# Reading an antibody interface on TnpV, one swap at a time

The target is the TnpV protein from Selenomonas, and the sequence shown may be one domain of it.

Target sequence: MTEEEILHSHFGEWGSMRRDYLRRTQPEEWARMVREGIAEQYLRDYDDVVYDQFVQMTEEACRRDGVTEELKKRDVMKWIRAYNSVLAEVREILRYEVMPPIEEASM

Starting antibody, with heavy chain (HC) and light chain (LC) each numbered sequentially: VH: QVQLVQSGAEVKKPGASVKVSCKASGYKFLLFAMHWVRQAPGQGLEWMGWIYPAEGKTNFAQIFQGRVTLTRDTSISTAYMDLNRLKSDDTAVYYCARGPLGFSFRSTGNMAVWGAGTTVTVSS VL: DIQMTQSPSSLSASVGDRVTITCQASQDINKYLNWYQQQPGKAPKLLIYDASTLQTGVPSRFSGSGSGTDFTFTISSLQPEDIGTYYCQQKYSGGTFGGGTKLEIK

Co-folded model of the target and the binder:
């Protein structure tokens, strides 16, 4: 897999976000992964793991906040607003995991 | 299920080297750092270093700098710890343990998995 | 390297007692601290991560608190199976352990 092919491929929301983060913040490590031919599989596996976590966290937050099928039947607009709020919360937490500030990276 | 299987016990003479292996299964080997920790008889846990398997980035405790090498073979999901110039006080149980996701010390997926340990005995 | 000062080094308590163990980091490590239990002849077991989050399957009598440099681990009501040595570990830079606390039942 060439770097050019990797840059123009889709690795899902989390895998693509991770790719762009690593290229920006860890260029030597990224170059090593490309040279060793493991970057594509890493990004696909990364997206799978984070996506599974996203689904689990979303389900838990929906239970916490009463975002249920029953609410959807009773008041679909309230359900939509609550569900979107859950998604935004979970995405914000995971974005911080996938793209931590450089000052928090280990020295 | 997630497992770390370590190589068998070693008996070495002072001045020799040892290489301990740690084979991972049941998870995505490339995504998680691998730590190495040792414990001398009757003593506490001593962190040696970590390796991030994807690109091979490593970090070592200061006292092991220059004596320890951490490597991996990504094709067989196996990490290795080499310790050279062995002394009698290097006699210990050596553990591998899976660390956090990626390069970040922030991780919501911190699942603690330890190998069973490899006893290395250094005696004259 | 970040130094972790753990106290006490040993502790003897009765079943039902509240047990408290502390760790102090040589610099601010935010919440990036784990607590482990090690029983004789076994590998360490993670109990608490990120200072206060209980690992799956760990009884609720175990808890942790703190941030920055000062951290506390507590067993609210000591049980016979809690015998072992307890370690803190920072994961802010590297993975340095505290010296350990050996816990015995009177």
């Amino acid at each position: 897999m060439t770097e050019e092919e990797i840059l123009h491929s889709h690795f899902g929301e989390w895998g693509s976000m991770r790719r762009d983060y690593l290229r920006r913040t860890q260029p030597e490590e990224w170059a090593r992964m490309v040279r060793e031919g493991i970057a594509e599989q890493y990004l696909r596996d990364y997206d799978d793991v984070v996506y599974d976590q996203f689904v689990q966290m979303t389900e838990e937050a929906c239970r916490r906040d009463g975002v249920t099928e029953e609410l959807k039947k009773r008041d679909v607009m309230k359900w939509i607003r609550a569900y979107n709020s859950v998604l935004a919360e979970v995405r914000e937490i995971l974005r911080y995991e996938v793209m931590p500030p450089i000052e928090e990276a280990s020295m | 299920q997630v497992q770390l299987v370590q190589s068998g016990a070693e008996v070495k003479k002072p001045g020799a080297s040892v290489k301990v292996s740690c084979k991972a299964s049941g998870y995505k080997f490339l995504l998680f750092a691998m730590h190495w920790v040792r414990q001398a008889p009757g003593q506490g846990l001593e962190w040696m270093g970590w390796i991030y398997p994807a690109e091979g980035k490593t970090n070592f405790a200061q006292i092991f700098q220059g004596r320890v090498t951490l490597t991996r073979d990504t094709s067989i999901s196996t990490a290795y710890m080499d310790l050279n110039r062995l002394k009698s006080d290097d006699t210990a149980v050596y553990y591998c343990a899976r660390g956090p996701l990626g390069f970040s010390f922030r991780s919501t997926g911190n699942m603690a998995v330890w190998g069973a340990g490899t006893t290395v005995t250094v005696s004259s | 390297d970040i130094q972790m000062t753990q106290s006490p080094s040993s502790l003897s308590a009765s079943v039902g007692d509240r047990v408290t163990i502390t760790c102090q980091a040589s610099q601010d490590i935010n919440k990036y601290l784990n607590w482990y239990q090690q029983q004789p002849g076994k590998a360490p077991k993670l109990l608490i991560y990120d200072a206060s989050t209980l690992q799956t399957g760990v009884p609720s009598r175990f808890s942790g608190s703190g941030s920055g440099t000062d951290f506390t681990f507590t067993i609210s009501s000591l049980q016979p199976e809690d015998i072992g040595t307890y370690y803190c570990q920072q994961k802010y830079s590297g993975g340095t352990f505290g010296g350990g606390t050996k816990l015995e039942i009177k």

Every structure and outcome below is computed by a structure prediction model, not measured, and may not reflect real binding.

## HC F105->I

Is the HC F105->I variant a poorer binder of TnpV than the starting antibody, which is the current lead? No, it is predicted to bind about equally well, so the lead stays as it is. F105 sits in CDR-H3, where its aromatic ring rests against the target's A105. I105 makes no lasting contact with the target. Since the prediction hardly moves, that one small contact probably contributes little.

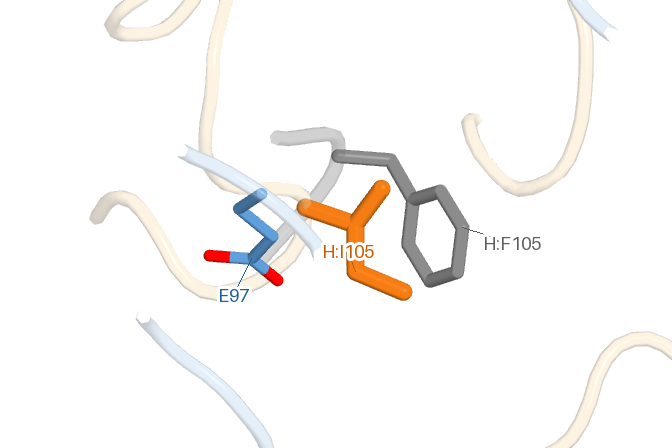
HC F105->I near target residue E97, with the old side chain in gray, the new one in orange and the target's residues in blue. The close-ups each come from a single predicted structure, whose polar contacts are dashed; some don't hold up in repeat predictions, and the text doesn't count them.

## HC E55->D with LC Y32->F

Can you tell me whether the variant carrying HC E55->D and LC Y32->F is better, worse or the same as the current lead at binding TnpV? Worse, according to the model, and neither swap is kept. In CDR-H2, E55 lies against the target's E29. LC Y32, in CDR-L1, has no lasting target contact. The variant's placement is too uncertain to read new contacts from. Aspartate keeps the negative charge on a shorter side chain, so lost reach may matter, but the two swaps came together and neither can be blamed alone.

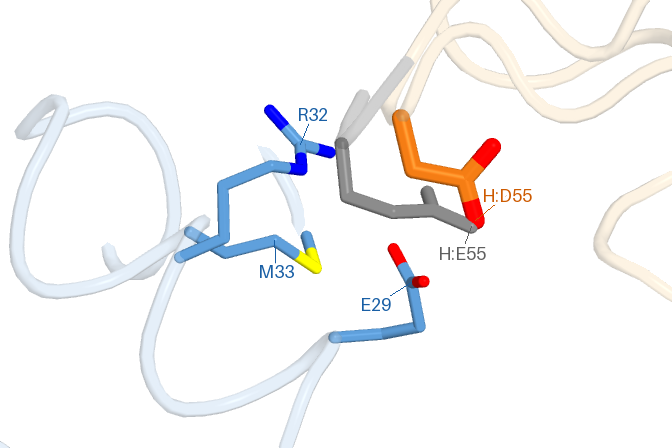
HC E55->D near target residues E29, R32 and M33.

## HC K28->Y with HC L31->Q

Claim: the variant with HC K28->Y and HC L31->Q is a better binder than the current lead. Agree or disagree? Disagree; it is predicted to bind far worse, and the lead is unchanged. Both residues are in CDR-H1. K28 forms a salt bridge with the target's D45, while L31 nestles among Y42, D45, Y46 and V49. Tyrosine cannot replace lysine's positive charge, and glutamine puts a polar group where a greasy one was. Either change could plausibly hurt, though this step cannot separate them.

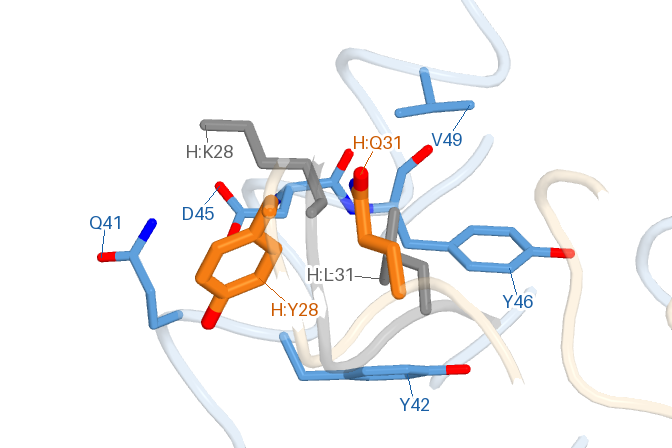
HC K28->Y and L31->Q near target residues Q41, Y42, D45, Y46 and V49.

## HC L101->P with HC T108->S

Is the variant with HC L101->P and HC T108->S a poorer binder than the current lead? No, the model ranks it as roughly equivalent, and the lead carries on without these swaps. Both positions are in CDR-H3. L101 has no lasting target contact before or after, and T108 only grazes the target's Q53, a touch that S108 loses. The whole antibody shifts a little: T74 gains an H-bond to R32 and F105 meets P100, while Y52 loses its H-bond to Y42 and R106 its salt bridge with E104. These gains and losses may roughly cancel.

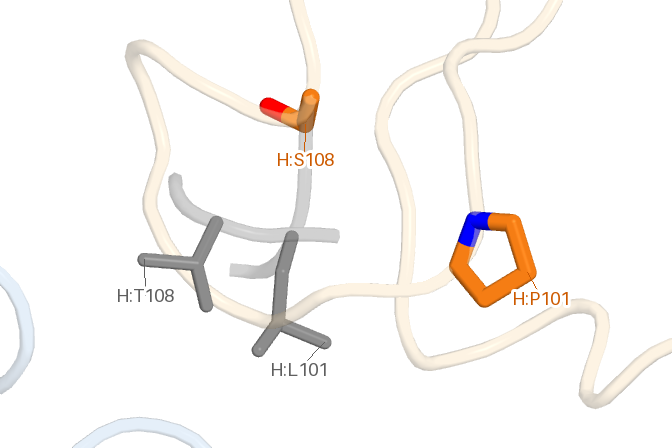
HC L101->P and T108->S, with no target residue close enough to be drawn.

## HC S104->L

Is the HC S104->L variant better, worse or the same as the current lead for binding TnpV? The same, or close to it, by prediction; S104 stays in the lead. This CDR-H3 serine lightly touches the target's E97, and L104 makes a fuller contact with it. Yet the antibody shifts, and the Y52 H-bond to Y42 and the R106 salt bridge with E104 both disappear. Leucine's extra bulk adds contact but cannot pair with E97's charge, which may be why it brings no net gain.

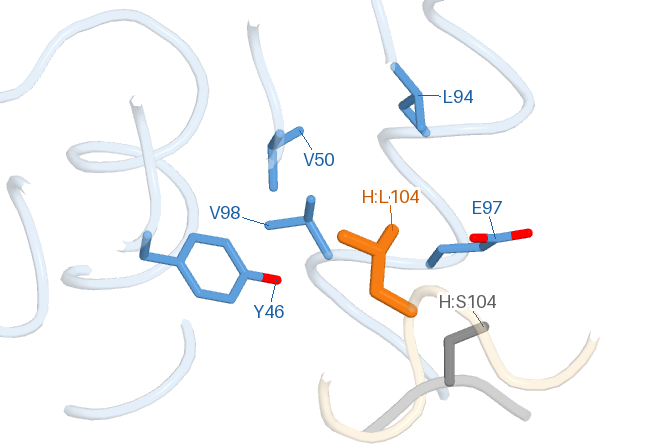
HC S104->L near target residues Y46, V50, L94, E97 and V98.

## HC L31->Y with HC R106->Y

Claim: putting HC L31->Y and HC R106->Y into the current lead makes a better binder. Agree or disagree? Disagree; the pair is predicted to bind worse, and the lead keeps L31 and R106. L31 in CDR-H1 fills a spot between Y42, D45, Y46 and V49, and R106 in CDR-H3 pairs with the target's E104. The model gives no trustworthy placement for the new tyrosines. Tyrosine is bulkier than leucine and lacks arginine's charge, so either site could be the source of the trouble.

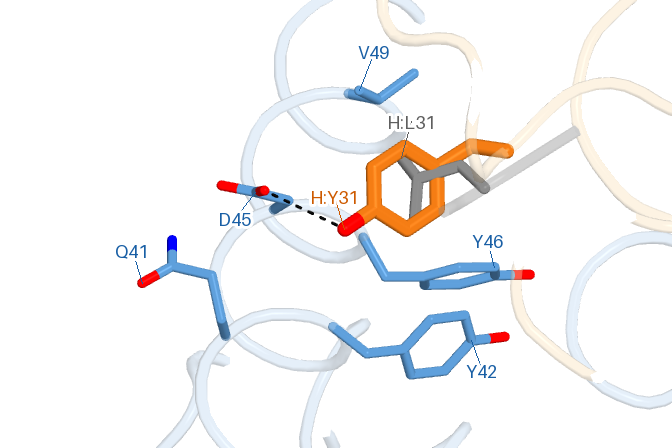
HC L31->Y near target residues Q41, Y42, D45, Y46 and V49.

## HC Y52->Q with HC L101->I

Is the variant with HC Y52->Q and HC L101->I a poorer binder than the current lead? Yes, it is expected to be poorer, and both swaps are dropped. Y52, in CDR-H2, makes an H-bond to the target's Y42; L101, in CDR-H3, has no lasting contact. Glutamine is polar but has no aromatic ring, so it may be a weak stand-in for tyrosine. The variant's pose is uncertain, however, and L101->I may share the blame.

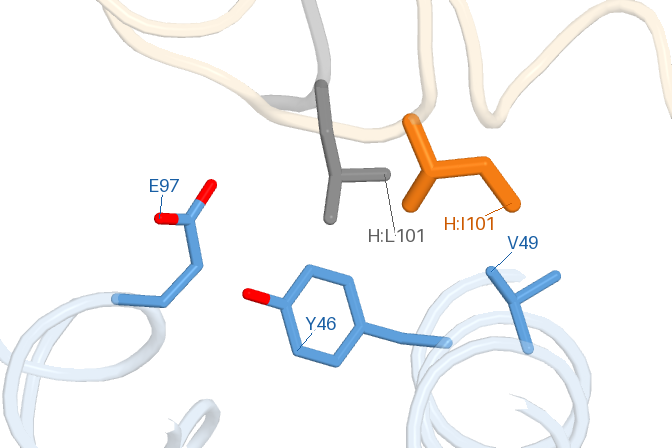
HC L101->I near target residues Y46, V49 and E97.

## HC F32->Y with HC A54->G

Can you say whether the variant with HC F32->Y and HC A54->G is better, worse or the same as the current lead? Better, the model predicts, so Y32 and G54 are both carried forward. In CDR-H1, Y32 now grazes the target's V49, which F32 did not. In CDR-H2, A54 sat against M33 and Y42, whereas G54 only brushes M33, I38 and Y42. Nearby, E55 gains a backbone H-bond to R32, N59 an H-bond to the backbone of S106, and F103 a contact with P100. The Y52 H-bond to Y42 and the R106 salt bridge with E104 are lost. Glycine's small size may allow a closer fit, but the pair shares the credit.

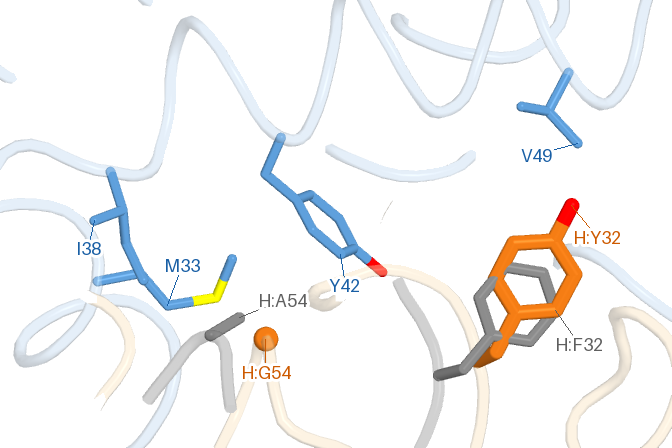
HC F32->Y and A54->G near target residues M33, I38, Y42 and V49.

## HC G54->N

Claim: the HC G54->N variant is a better binder than the current lead. Agree or disagree? Disagree; it is predicted to be far worse, and G54 remains. This is a single swap, so the drop belongs to it. Glycine has no side chain and sits very near M33, I38 and Y42. Asparagine brings a polar side chain into that tight space, and crowding is a reasonable suspicion, though the model finds no dependable pose to confirm it.

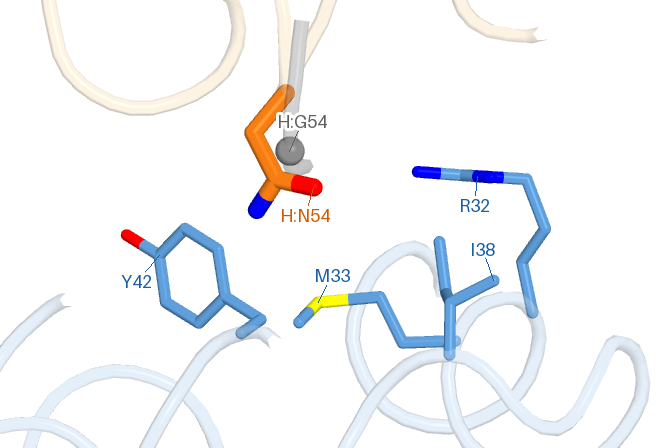
HC G54->N near target residues R32, M33, I38 and Y42.

## HC L30->R

Is the HC L30->R variant a poorer binder than the current lead? Yes, far poorer by prediction, so L30 stays. In CDR-H1, this leucine covers the target's I38 and Y42. Arginine is long and charged, and burying that charge against I38 is likely to be costly. Where R30 ends up is unclear in the model.

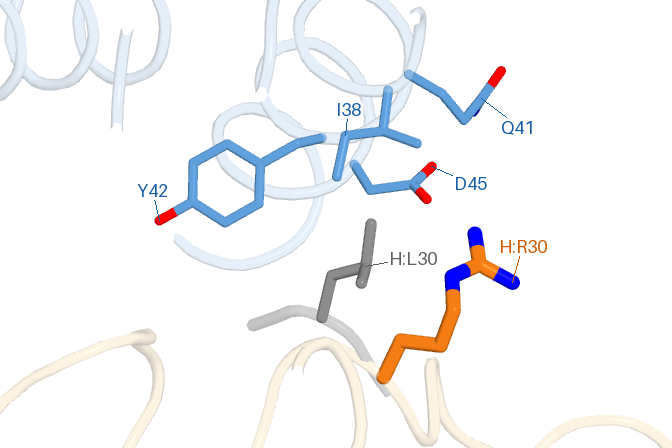
HC L30->R near target residues I38, Q41, Y42 and D45.

## HC L30->V

The same position, now with a greasy replacement: is the HC L30->V variant better, worse or the same as the current lead? Worse again, and by a large margin in the prediction; L30 is retained. Valine avoids arginine's charge but is smaller than leucine. It may fill the space beside I38 and Y42 less well, so being hydrophobic does not seem to be enough here.

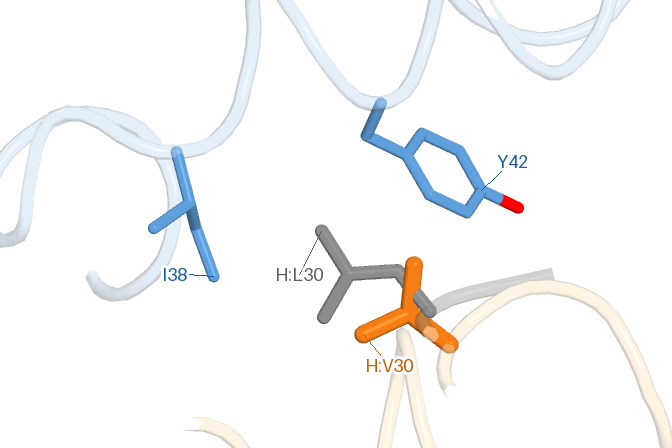
HC L30->V near target residues I38 and Y42.

## HC K28->T with HC G54->P

Claim: HC K28->T and HC G54->P together improve on the current lead. Agree or disagree? Disagree; the model expects far worse binding, and neither swap is adopted. Threonine cannot keep K28's salt bridge with the target's D45, because it has no charge. Proline puts a rigid ring where G54 had no side chain, close to M33, I38 and Y42. Both are plausible causes, and this step does not tell them apart.

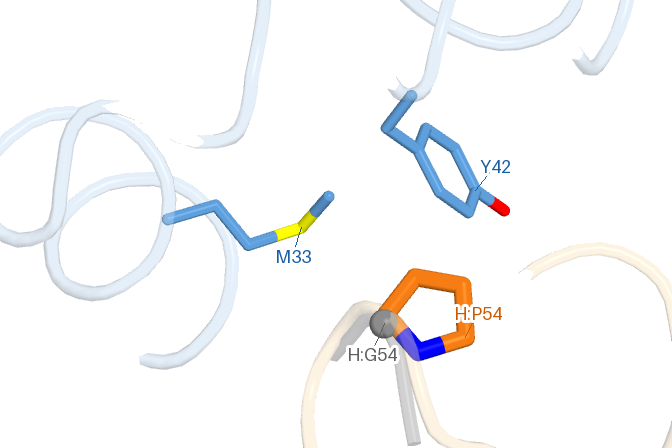
HC G54->P near target residues M33 and Y42.

## HC G56->L

Is the HC G56->L variant a poorer binder than the current lead? No, it is predicted to be a better one, and L56 joins Y32 and G54 in the lead. G56, in CDR-H2, only skims the target's R32, while L56 lies firmly against it. Next door, E55 gains an H-bond to Y42 and contact with it, and S104 gains an H-bond to E97. N59 loses its H-bond to the S106 backbone, and F103 its contact with P100. Leucine's larger surface probably helps at this spot, two residues from one where added bulk fails.

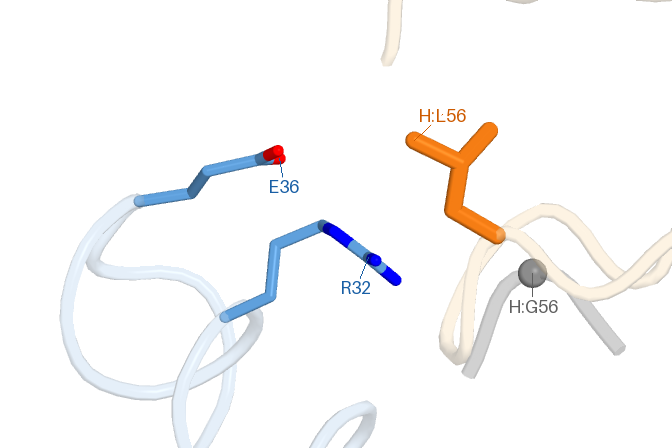
HC G56->L near target residues R32 and E36.

## HC G102->V with HC S104->L

Can you tell me if the variant with HC G102->V and HC S104->L is better, worse or the same as the current lead? Worse, the model says, so G102 and S104 stay. Both are in CDR-H3. V102 gains contact with the target's Y46, and L104 lies on E97, but the H-bond from S104 to E97 is gone. So are E55's contact with E29 and the backbone H-bond between LC G94 and M107. Losing polar partners may outweigh the added greasy contact, with the share of each swap unknown.

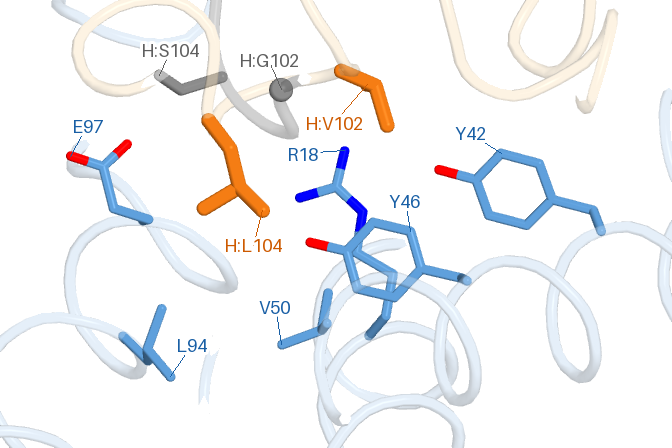
HC G102->V and S104->L near target residues R18, Y42, Y46, V50, L94 and E97.

## HC L56->G with LC G94->P

Claim: HC L56->G plus LC G94->P gives a better binder than the current lead. Agree or disagree? Disagree; the prediction is far worse, and L56 and LC G94 are kept. The first swap undoes an earlier gain, leaving G56 just grazing R32 and E55 without its Y42 contacts. In CDR-L3, P94 touches the target's M107 but loses the backbone-to-backbone H-bond that G94 made. The return to glycine is expected to cost something by itself; how much the proline adds is unresolved.

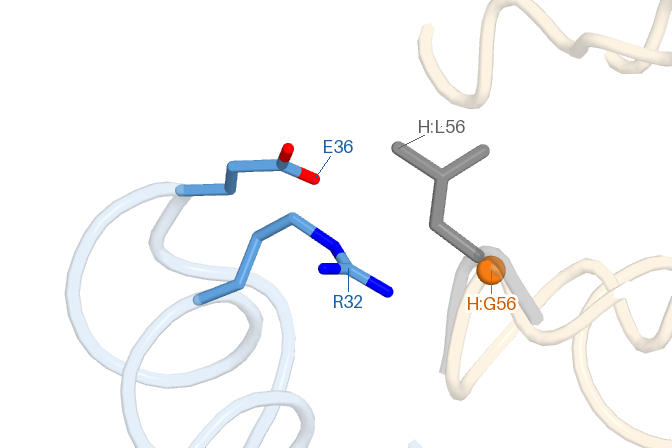
HC L56->G near target residues R32 and E36.

## HC L30->M with LC S93->I

Is the variant with HC L30->M and LC S93->I a poorer binder than the current lead? Yes, far poorer as modelled, and the lead is untouched. L30 now covers I38, Q41 and Y42, while LC S93, in CDR-L3, lightly touches M107. Methionine is hydrophobic and close to leucine in size, so neither polarity nor bulk readily explains such a drop. The contacts do not settle it, and the LC swap may be involved.

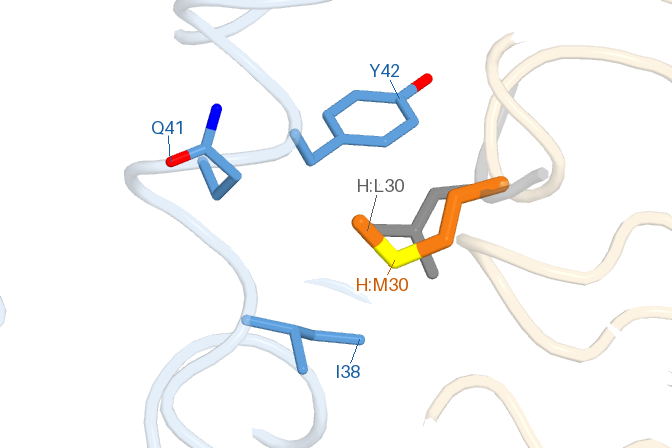
HC L30->M near target residues I38, Q41 and Y42.

## HC G54->V

Is the HC G54->V variant better, worse or the same as the current lead? Far worse, by prediction, so G54 holds its place. Oddly, V54 gains contact: it touches M33 and Y42 and makes a backbone H-bond to R32. Its neighbors pay, with L30 leaving I38 and E55 losing its H-bonds to R32 and Y42. R72 also ends up near R32, a like charge. The added bulk may be displacing better contacts.

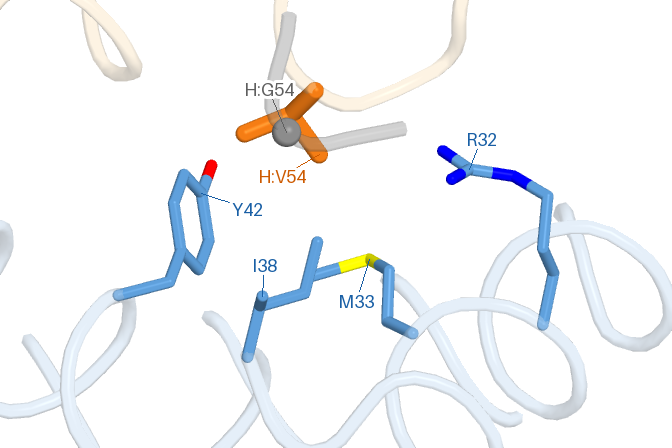
HC G54->V near target residues R32, M33, I38 and Y42.

## HC L31->V with HC Y52->R

Claim: the variant with HC L31->V and HC Y52->R is a better binder than the current lead. Agree or disagree? Agree; it is predicted to be far better, and both swaps are carried forward. V31 keeps L31's contacts with Y42, D45, Y46 and V49. R52 makes an H-bond to the backbone of the target's A105, where Y52 had no lasting contact. Y32 now rests on V49, W50 on S106, and K57 forms a salt bridge with E29. E55 loses its H-bond to Y42, and S104's H-bond shifts to the backbone of E97. Arginine's length and polarity may help it reach A105, but the two swaps share the credit.

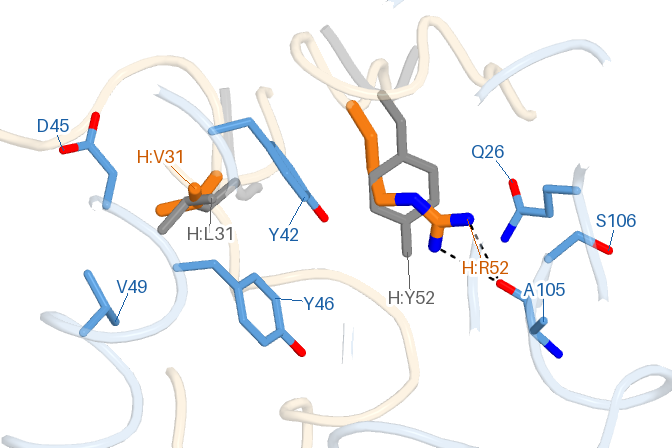
HC L31->V and Y52->R near target residues Q26, Y42, D45, Y46, V49, A105 and S106.

## The final design

The last lead is the overall best, predicted to bind far better than the starting antibody. It carries HC L31->V, F32->Y, Y52->R, A54->G and G56->L, with the LC unchanged.

Final antibody: VH: QVQLVQSGAEVKKPGASVKVSCKASGYKFLVYAMHWVRQAPGQGLEWMGWIRPGELKTNFAQIFQGRVTLTRDTSISTAYMDLNRLKSDDTAVYYCARGPLGFSFRSTGNMAVWGAGTTVTVSS VL: DIQMTQSPSSLSASVGDRVTITCQASQDINKYLNWYQQQPGKAPKLLIYDASTLQTGVPSRFSGSGSGTDFTFTISSLQPEDIGTYYCQQKYSGGTFGGGTKLEIK

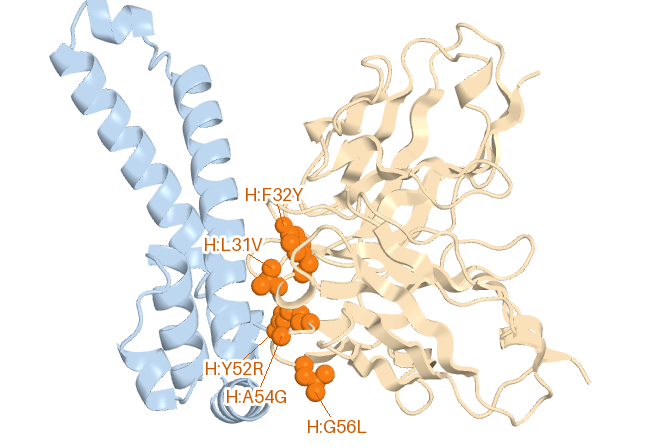
The whole final complex, with the target in pale blue, the binder in pale orange and the side chains that differ from the start as orange spheres.

## What this target wants from a binder

The predictions favor an HC-led interface, with the LC adding contacts at M107 through CDR-L3. In CDR-H1, they favor leucine at position 30, against I38, Q41 and Y42: arginine and valine each fail alone, and methionine fails alongside an LC swap. Position 31 suits a compact hydrophobic residue, with valine in the best design; glutamine and tyrosine appear only in losing pairs. Lysine at 28 matches the negative charge of D45, though its replacements were never tested alone.

In CDR-H2, neighboring positions want opposite things. Position 54 favors glycine, and asparagine or valine alone is predicted to be very costly. Position 56 favors leucine, which covers R32. E55 is worth keeping for its predicted salt bridge with R18 and backbone H-bond to R32, though its one replacement came with another swap. Arginine at 52 looks promising for reaching the A105 backbone, with its credit still shared with V31. Positive charges at K57 and R72 pair with E29 and E36.

CDR-H3 seems more forgiving in places: isoleucine at 105 and leucine at 104 each changed little in the starting antibody. In the final model, though, S104 and S107 both make H-bonds to E97, which favors keeping them small and polar. Above all, the predictions advise against adding bulk at 54, replacing L30, or giving up charge pairs without a clear gain in return.